Researcher: The target is the molybdopterin synthase sulfur carrier subunit from Actinomycetes.

Target sequence: MAEVTVRYWAGAREAAGVDEERLAADTVVEVLQALAARGGRLAEVLGRSSVLVDGRVVRDDATDLRLADGQTVEVLPPFAGG

Starting minibinder: SGYTREDKEQLVKIMVNRVKKLLRKEGIEPREASEERIEEILAYIMGDFKEIGIPVERDFVRELVKKFLKE

Modelled complex:
């Protein structure tokens, strides 16, 4: 498993209550599943958010992207509709 | 939307770091890169951002990229 930093933007930052945190996971989907398991507002915002890994957009059908130690996973809610 | 001007500037910095990495992979030092090559790489990166609904103003991005690549 890789140790990554998850960084939250805008409404995701508010929902998570922190700007960033560390997490161990093998893939992007595992990160999202771990965060969604916390439930509540964070899980709702995650369902509408896009994801970057080290600045590269990860599309819905590429969530099997493997993570490496030290990578940053960015959680970005959409601009439109706040 | 919850995104501040500071957030948008940070997103552009993420794009700049990707431009630098791609140029160096081609053996080109970022501050020596042609405007044509920089524009080609940037257009590719901005296409990804548009697809996920996070539009960034082209002129705003272009100005900041030029500034940060010279540093």
């Amino acid at each position: 498993m890789a140790e990554v930093t998850v960084r939250y933007w805008a409404g995701a930052r508010e929902a998570a209550g922190v700007d960033e945190e560390r997490l161990a996971a093998d893939t992007v989907v595992e990160v999202l599943q771990a965060l969604a398991a916390r439930g509540g507002r964070l899980a709702e915002v995650l369902g509408r958010s896009s994801v970057l890994v080290d600045g590269r957009v990860v599309r819905d059908d590429a969530t099997d992207l493997r993570l490496a130690d030290g990578q940053t996973v960015e959680v970005l809610p959409p601009f439109a509709g706040g | 939307s919850g995104y501040t001007r500071e957030d948008k500037e940070q997103l552009v910095k993420i794009m700049v770091n990707r431009v630098k990495k791609l140029l160096r992979k081609e053996g080109i030092e970022p501050r020596e890169a042609s405007e044509e090559r920089i524009e080609e790489i940037l257009a590719y990166i901005m296409g990804d951002f548009k697809e996920i609904g996070i539009p960034v103003e082209r002129d705003f991005v272009r100005e900041l990229v030029k500034k940060f690549l010279k540093e």

Modeller: All structures and binding effects here are computed predictions that experiments would have to confirm.

Researcher: What does Arg5Glu, in the binder's first helix, do?

Modeller: The predicted effect is neutral, so the starting design remains the current lead. Neither side chain keeps up a contact with the target, which probably explains why reversing the charge matters so little.

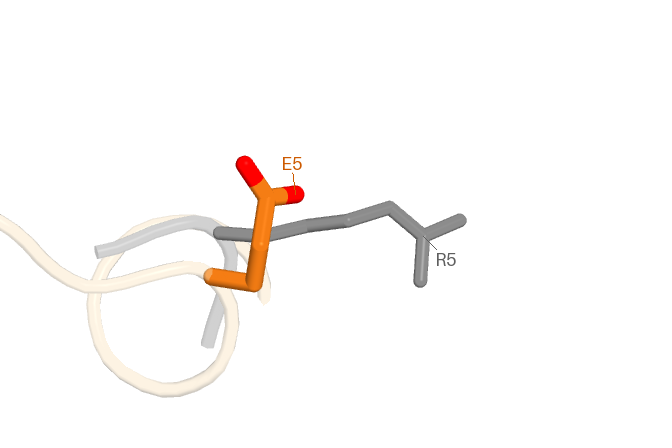
Arg5Glu, with no target residue near enough to draw; close-ups show the old side chain in gray, the new one in orange and target residues in blue. Here and below, any dashes link polar atoms that lie close in one sampled model; the text goes by what most predictions agree on, which may be fewer bonds.

Researcher: And Pro55Ile, in the loop after the second helix?

Modeller: Predicted binding is about the same, and proline stays. Its ring rests against target Phe79, which isoleucine only grazes. Binder Gly53 gains a backbone hydrogen bond to that phenylalanine, but contacts with target Val57 and Leu76 are lost elsewhere, so gains and losses may cancel.

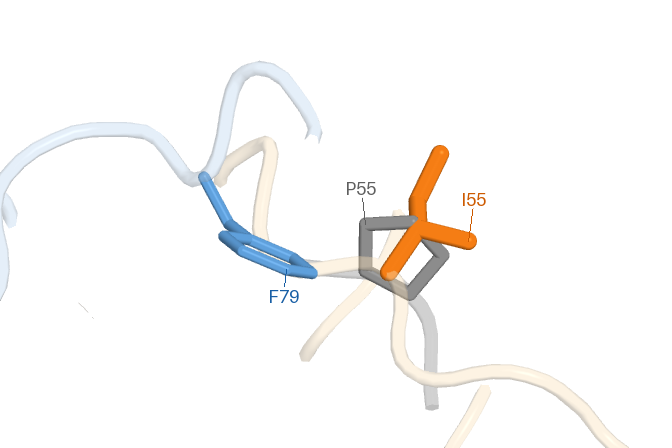
Pro55Ile beside target Phe79.

Researcher: How does Gln10Phe/Ile14Asp, in the first helix, fare?

Modeller: It is a much poorer predicted binder, with no reliable placement on the target. Both original residues lie against target Trp9. Aspartate would bring a charge beside that aromatic ring and near the acidic target Glu74, a plausible cost, though the trial cannot separate the two changes.

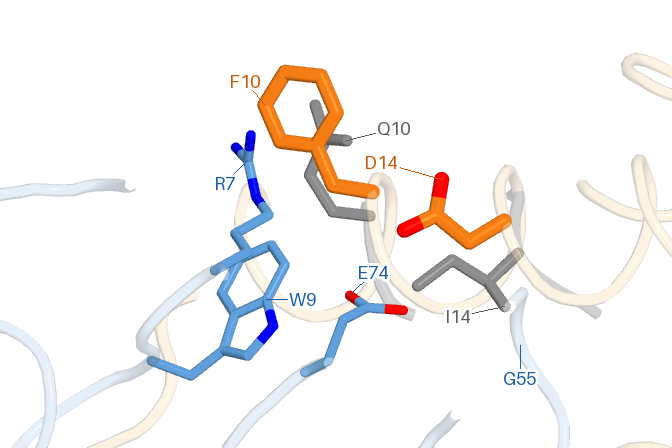
Gln10Phe/Ile14Asp with target Arg7, Trp9, Gly55 and Glu74.

Researcher: What about Arg18Lys, further along that helix?

Modeller: It is predicted to bind more weakly. The binder's arginine lies against target Arg56 despite their like charges, whereas lysine only brushes target Gly55 and Arg56. Lysine keeps the charge but lacks the flat group that may make this pairing tolerable. A new hydrogen bond from binder Gln10 to target Arg7 does not make up the difference.

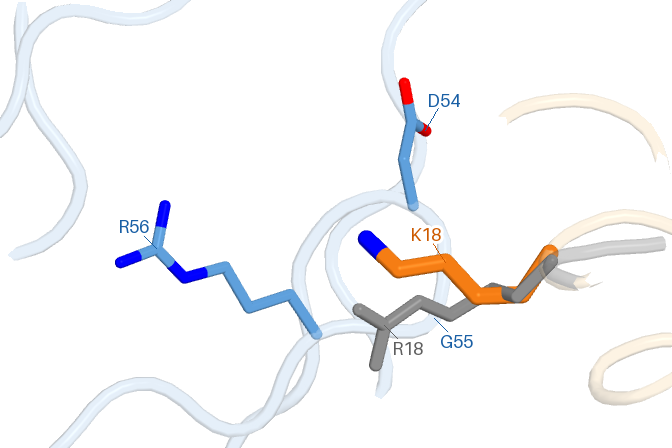
Arg18Lys near target Asp54, Gly55 and Arg56.

Researcher: And the combination Leu11Lys/Arg18Lys?

Modeller: The predicted effect is strongly negative, and no convincing complex emerges. Binder Leu11, in the first helix, normally nestles against target Trp9 and Leu76. Since Arg18Lys alone costs less, putting a charge into that hydrophobic patch probably does the additional harm.

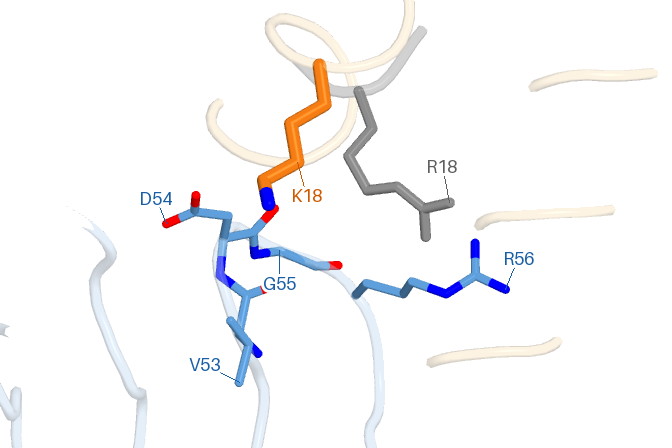
Arg18Lys, with the variant laid onto the earlier design's pose, near target Val53, Asp54, Gly55 and Arg56.

Researcher: What happens with Ile14Tyr?

Modeller: It is predicted to bind much more tightly and becomes the current lead. Isoleucine touches only target Trp9. Tyrosine keeps that contact, reaches target Leu52 and Glu74, and hydrogen bonds to target Arg7. A long aromatic side chain with a polar tip seems to suit this hydrophobic patch edged with charges. Binder Arg18 and Lys21 also gain salt bridges to target Asp54, though a few nonpolar contacts disappear elsewhere.

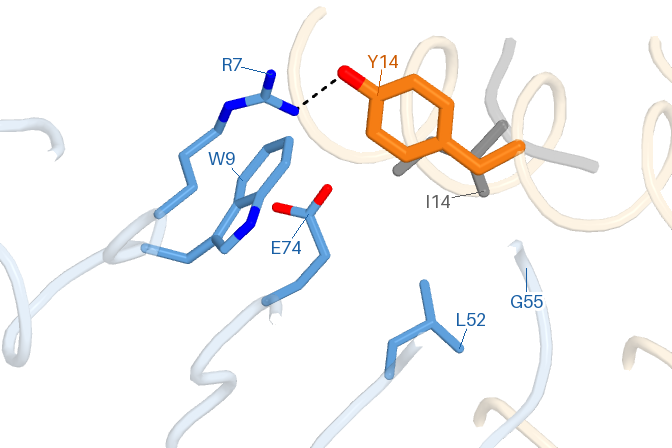
Ile14Tyr among target Arg7, Trp9, Leu52, Gly55 and Glu74.

Researcher: With Tyr14 in place, what does Arg18Tyr/Tyr44Gln do?

Modeller: The pair is computed to be favorable, and both changes are carried forward. Binder Tyr18 lies against target Gly55 and Arg56, giving up arginine's salt bridge and hydrogen bond to target Asp54. Binder Asp7 also loses its salt bridge to target Arg13. The gain may come from keeping a flat side chain beside target Arg56 without the repulsion. Position 44, in the second helix, has no lasting contact before or after, but neither change is tested alone.

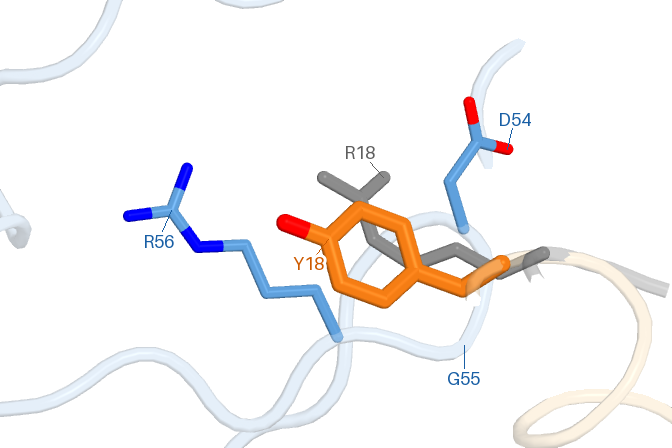
Arg18Tyr beside target Asp54, Gly55 and Arg56.

Researcher: How does Leu11Gly compare with the current lead?

Modeller: It is predicted to diminish binding greatly, leaving no dependable bound structure. Glycine removes the side chain that meets target Trp9 and Leu76, and may also loosen the helix. Together with the lysine trial, this suggests that position 11 needs hydrophobic bulk.

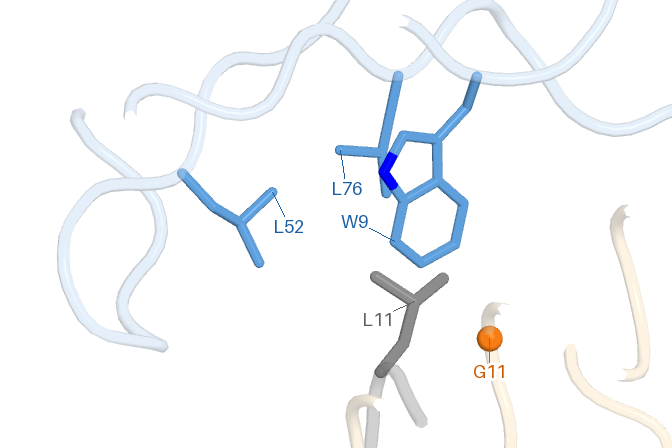
Leu11Gly with target Trp9, Leu52 and Leu76.

Researcher: What about Asp48Leu, in the second helix?

Modeller: That is computed to be highly unfavorable. In the current lead, the aspartate touches target Val57 and forms a salt bridge with target Arg59. Leucine cannot pair with that charge and only skims target Gly55 and Val57. Binder Tyr14 also loses its contacts with target Arg7 and Trp9, so the disturbance seems to spread across the interface.

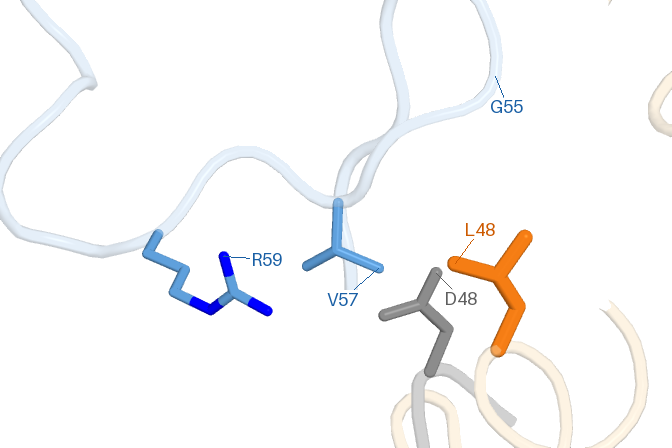
Asp48Leu near target Gly55, Val57 and Arg59.

Researcher: And Ile52Phe, one turn along?

Modeller: It is a better predicted binder and takes over as the current lead. Phenylalanine keeps isoleucine's contacts with target Ser50, Val57 and Leu76 and adds the target's Leu52. The larger ring probably covers this mostly nonpolar surface more fully, outweighing the packing lost between binder Tyr3 and target Leu76, and between binder Glu51 and target Arg59.

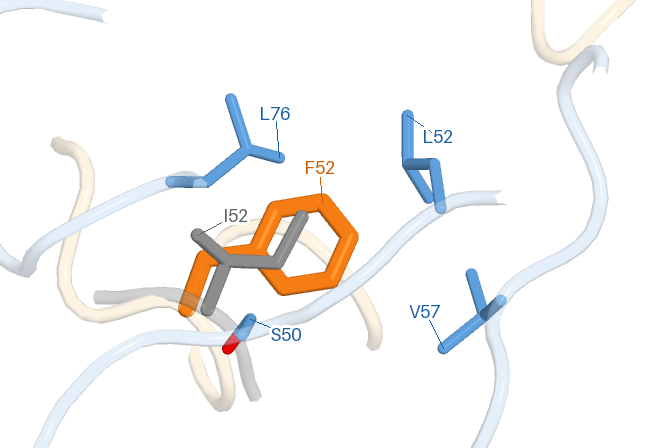
Ile52Phe among target Ser50, Leu52, Val57 and Leu76.

Researcher: What comes of Tyr18Trp?

Modeller: Predicted binding is essentially unchanged, so tyrosine is kept. Both rings rest on target Gly55 and Arg56. A flat, uncharged face appears sufficient here, and the bigger ring finds no additional partner.

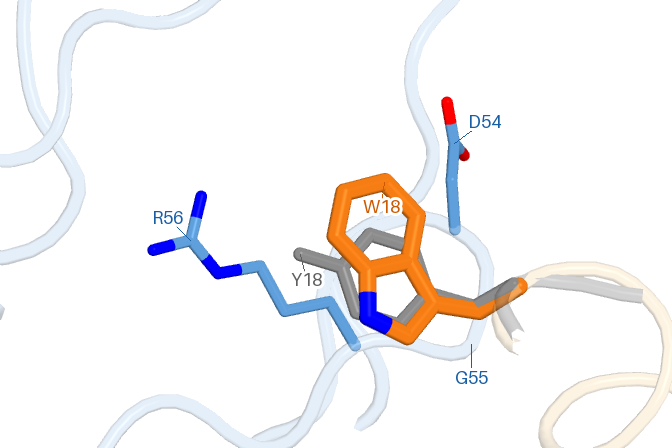
Tyr18Trp beside target Asp54, Gly55 and Arg56.

Researcher: What does Tyr3Val do, in the loop before the first helix?

Modeller: It is predicted to bind far more weakly, and its position on the target is uncertain. The tyrosine fits against target Trp9, Ala10 and Pro77 and hydrogen bonds to that proline's backbone. Valine is short and has no hydroxyl, so it presumably cannot fill either role.

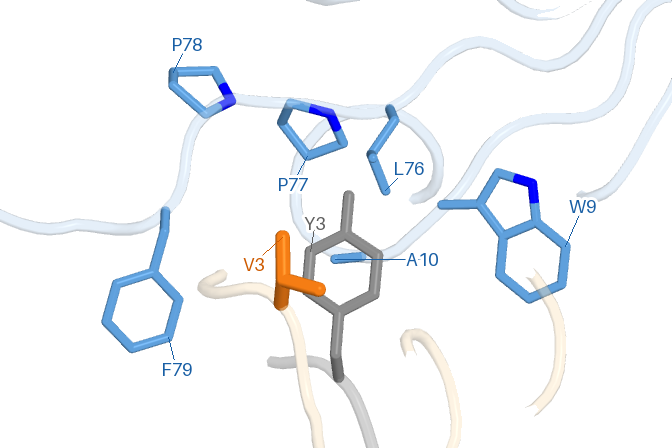
Tyr3Val with target Trp9, Ala10 and Leu76 through Phe79.

Researcher: And Asp7Ala/Asp48Ile, one change in each of those helices?

Modeller: The predicted effect is large and negative, with no trustworthy bound arrangement. In the current lead, binder Asp7 touches target Trp9, while binder Asp48 pairs with target Arg59. Losing that salt bridge would fit the Asp48Leu result, but either change could contribute.

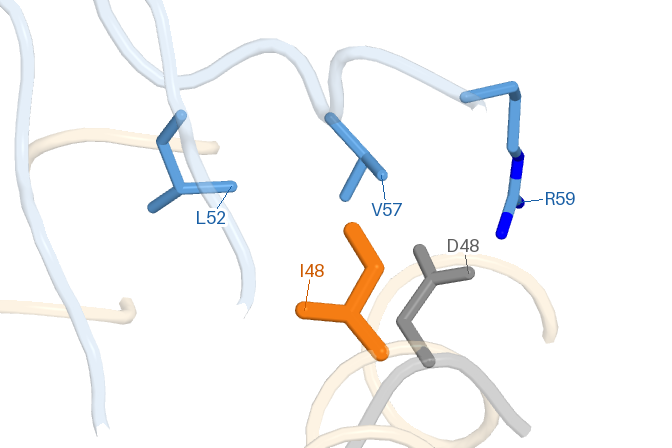
Asp48Ile near target Leu52, Val57 and Arg59.

Researcher: How about Asp7Ala/Gln44Met?

Modeller: This is a much poorer predicted binder. Alanine still touches target Trp9, and methionine loses only glutamine's glancing contact with target Arg59. These contacts do not explain so large a drop. Asp7Ala is shared with the previous trial, which makes it a suspect, but it is never isolated.

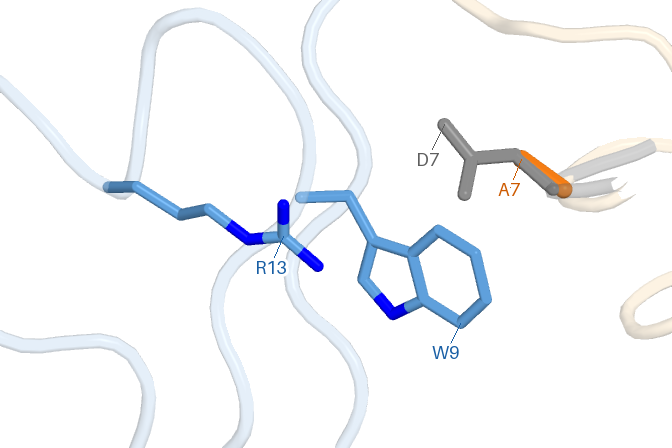
Asp7Ala beside target Trp9 and Arg13.

Researcher: What is the result for Asp48Phe?

Modeller: It is predicted to diminish binding sharply. The ring settles on target Leu52 and Leu76, giving up aspartate's contact with target Val57 and its salt bridge to target Arg59. Binder Tyr3, Leu11 and Tyr14 each lose a contact too. The new hydrophobic packing apparently cannot replace a charge pair that may help align the binder.

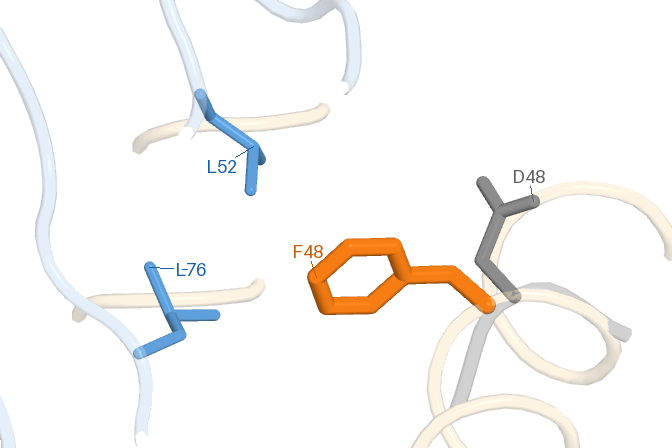
Asp48Phe, with the old binder laid onto the new pose, near target Leu52 and Leu76.

Researcher: And Tyr3Glu?

Modeller: It is computed to be very unfavorable, and no clear binding mode emerges. Glutamate reaches further than valine, but it offers no ring to target Trp9, Ala10 and Pro77, and when charged it cannot donate a hydrogen bond as tyrosine's hydroxyl can. Both replacements point to a need for the ring, the hydroxyl or both.

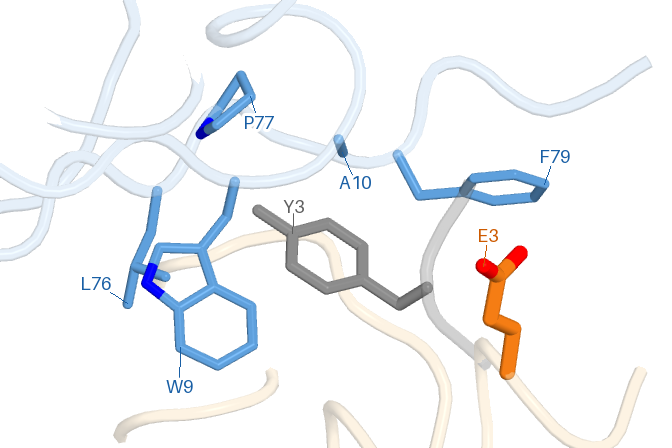
Tyr3Glu, with the variant laid onto the earlier design's pose, among target Trp9, Ala10, Leu76, Pro77 and Phe79.

Researcher: What happens with Tyr14Leu/Pro55Glu?

Modeller: The variant is predicted to bind much more weakly. Leucine touches target Gly55 and Glu74 but lacks tyrosine's hydrogen bond to target Arg7 and its packing against Arg7 and Trp9. Glutamate hardly reaches target Phe79, where proline sits snugly. Earlier trials make position 14 the likelier cause, although tolerance of isoleucine at position 55 says little about a charge there.

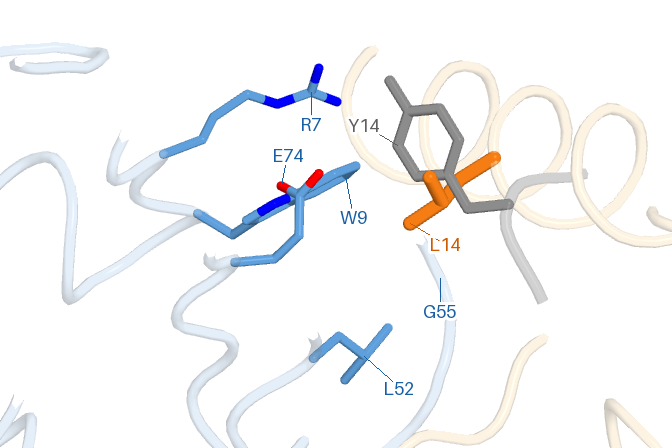
Tyr14Leu among target Arg7, Trp9, Leu52, Gly55 and Glu74.

Researcher: What about Met15Leu, in the first helix?

Modeller: The predicted effect is strongly negative. Methionine only brushes target Leu52, Gly55 and Val57, and leucine makes no stable contact. Yet the binder shifts: its Asp7 and Tyr14 come off target Trp9, and Tyr14 loses the hydrogen bond to target Arg7. Methionine's flexible, unbranched chain may let its neighbors seat in a way that branched leucine does not.

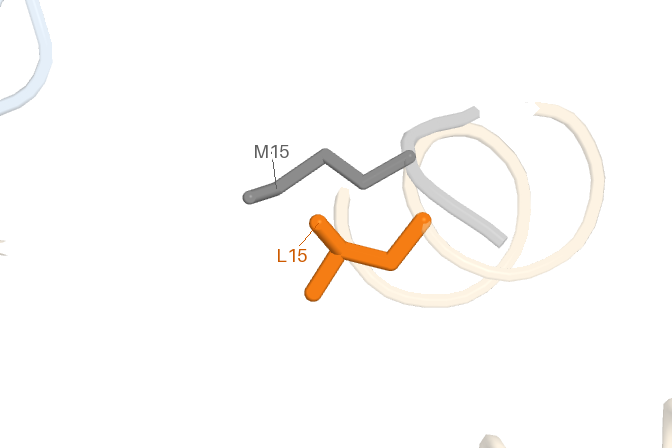
Met15Leu, with the old binder laid onto the new pose and no target residue near enough to draw.

Researcher: Which design is best overall?

Modeller: The one carrying Ile14Tyr/Arg18Tyr/Tyr44Gln/Ile52Phe. It is a far better predicted binder than the start, and its interface is modelled with confidence.

Final sequence: SGYTREDKEQLVKYMVNYVKKLLRKEGIEPREASEERIEEILAQIMGDFKEFGIPVERDFVRELVKKFLKE

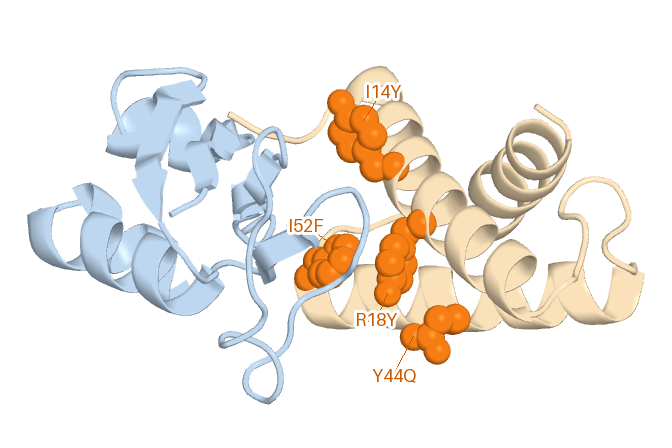
The whole final complex, with the target in pale blue, the binder in pale orange and side chains that differ from the start as orange spheres.

Researcher: So what does this target want from a binder?

Modeller: The predictions favor surrounding target Trp9 with binder Tyr3, Asp7, Gln10, Leu11 and Tyr14. Position 11 appears to need hydrophobic bulk, while positions 3 and 14 suit tyrosines that both pack and hydrogen bond, to the target's Pro77 backbone and Arg7 respectively. Phenylalanine is favored at binder position 52, over target Leu52, Val57 and Leu76, and tyrosine or tryptophan serves at position 18, beside target Arg56. Aspartate is preferred at position 48, where it joins binder Glu51 in pairing with target Arg59. At the edge, binder Gly53 and Pro55 meet target Phe79.

The predictions argue against hydrophobic replacements for binder Asp48, valine or glutamate at position 3, glycine or lysine at 11, and lysine at 18. They also caution against alanine at 7 and aspartate or leucine at 14, though that evidence comes from paired changes. They favor keeping binder Met15, where even a conservative change at a lightly contacting position shifts the modelled interface.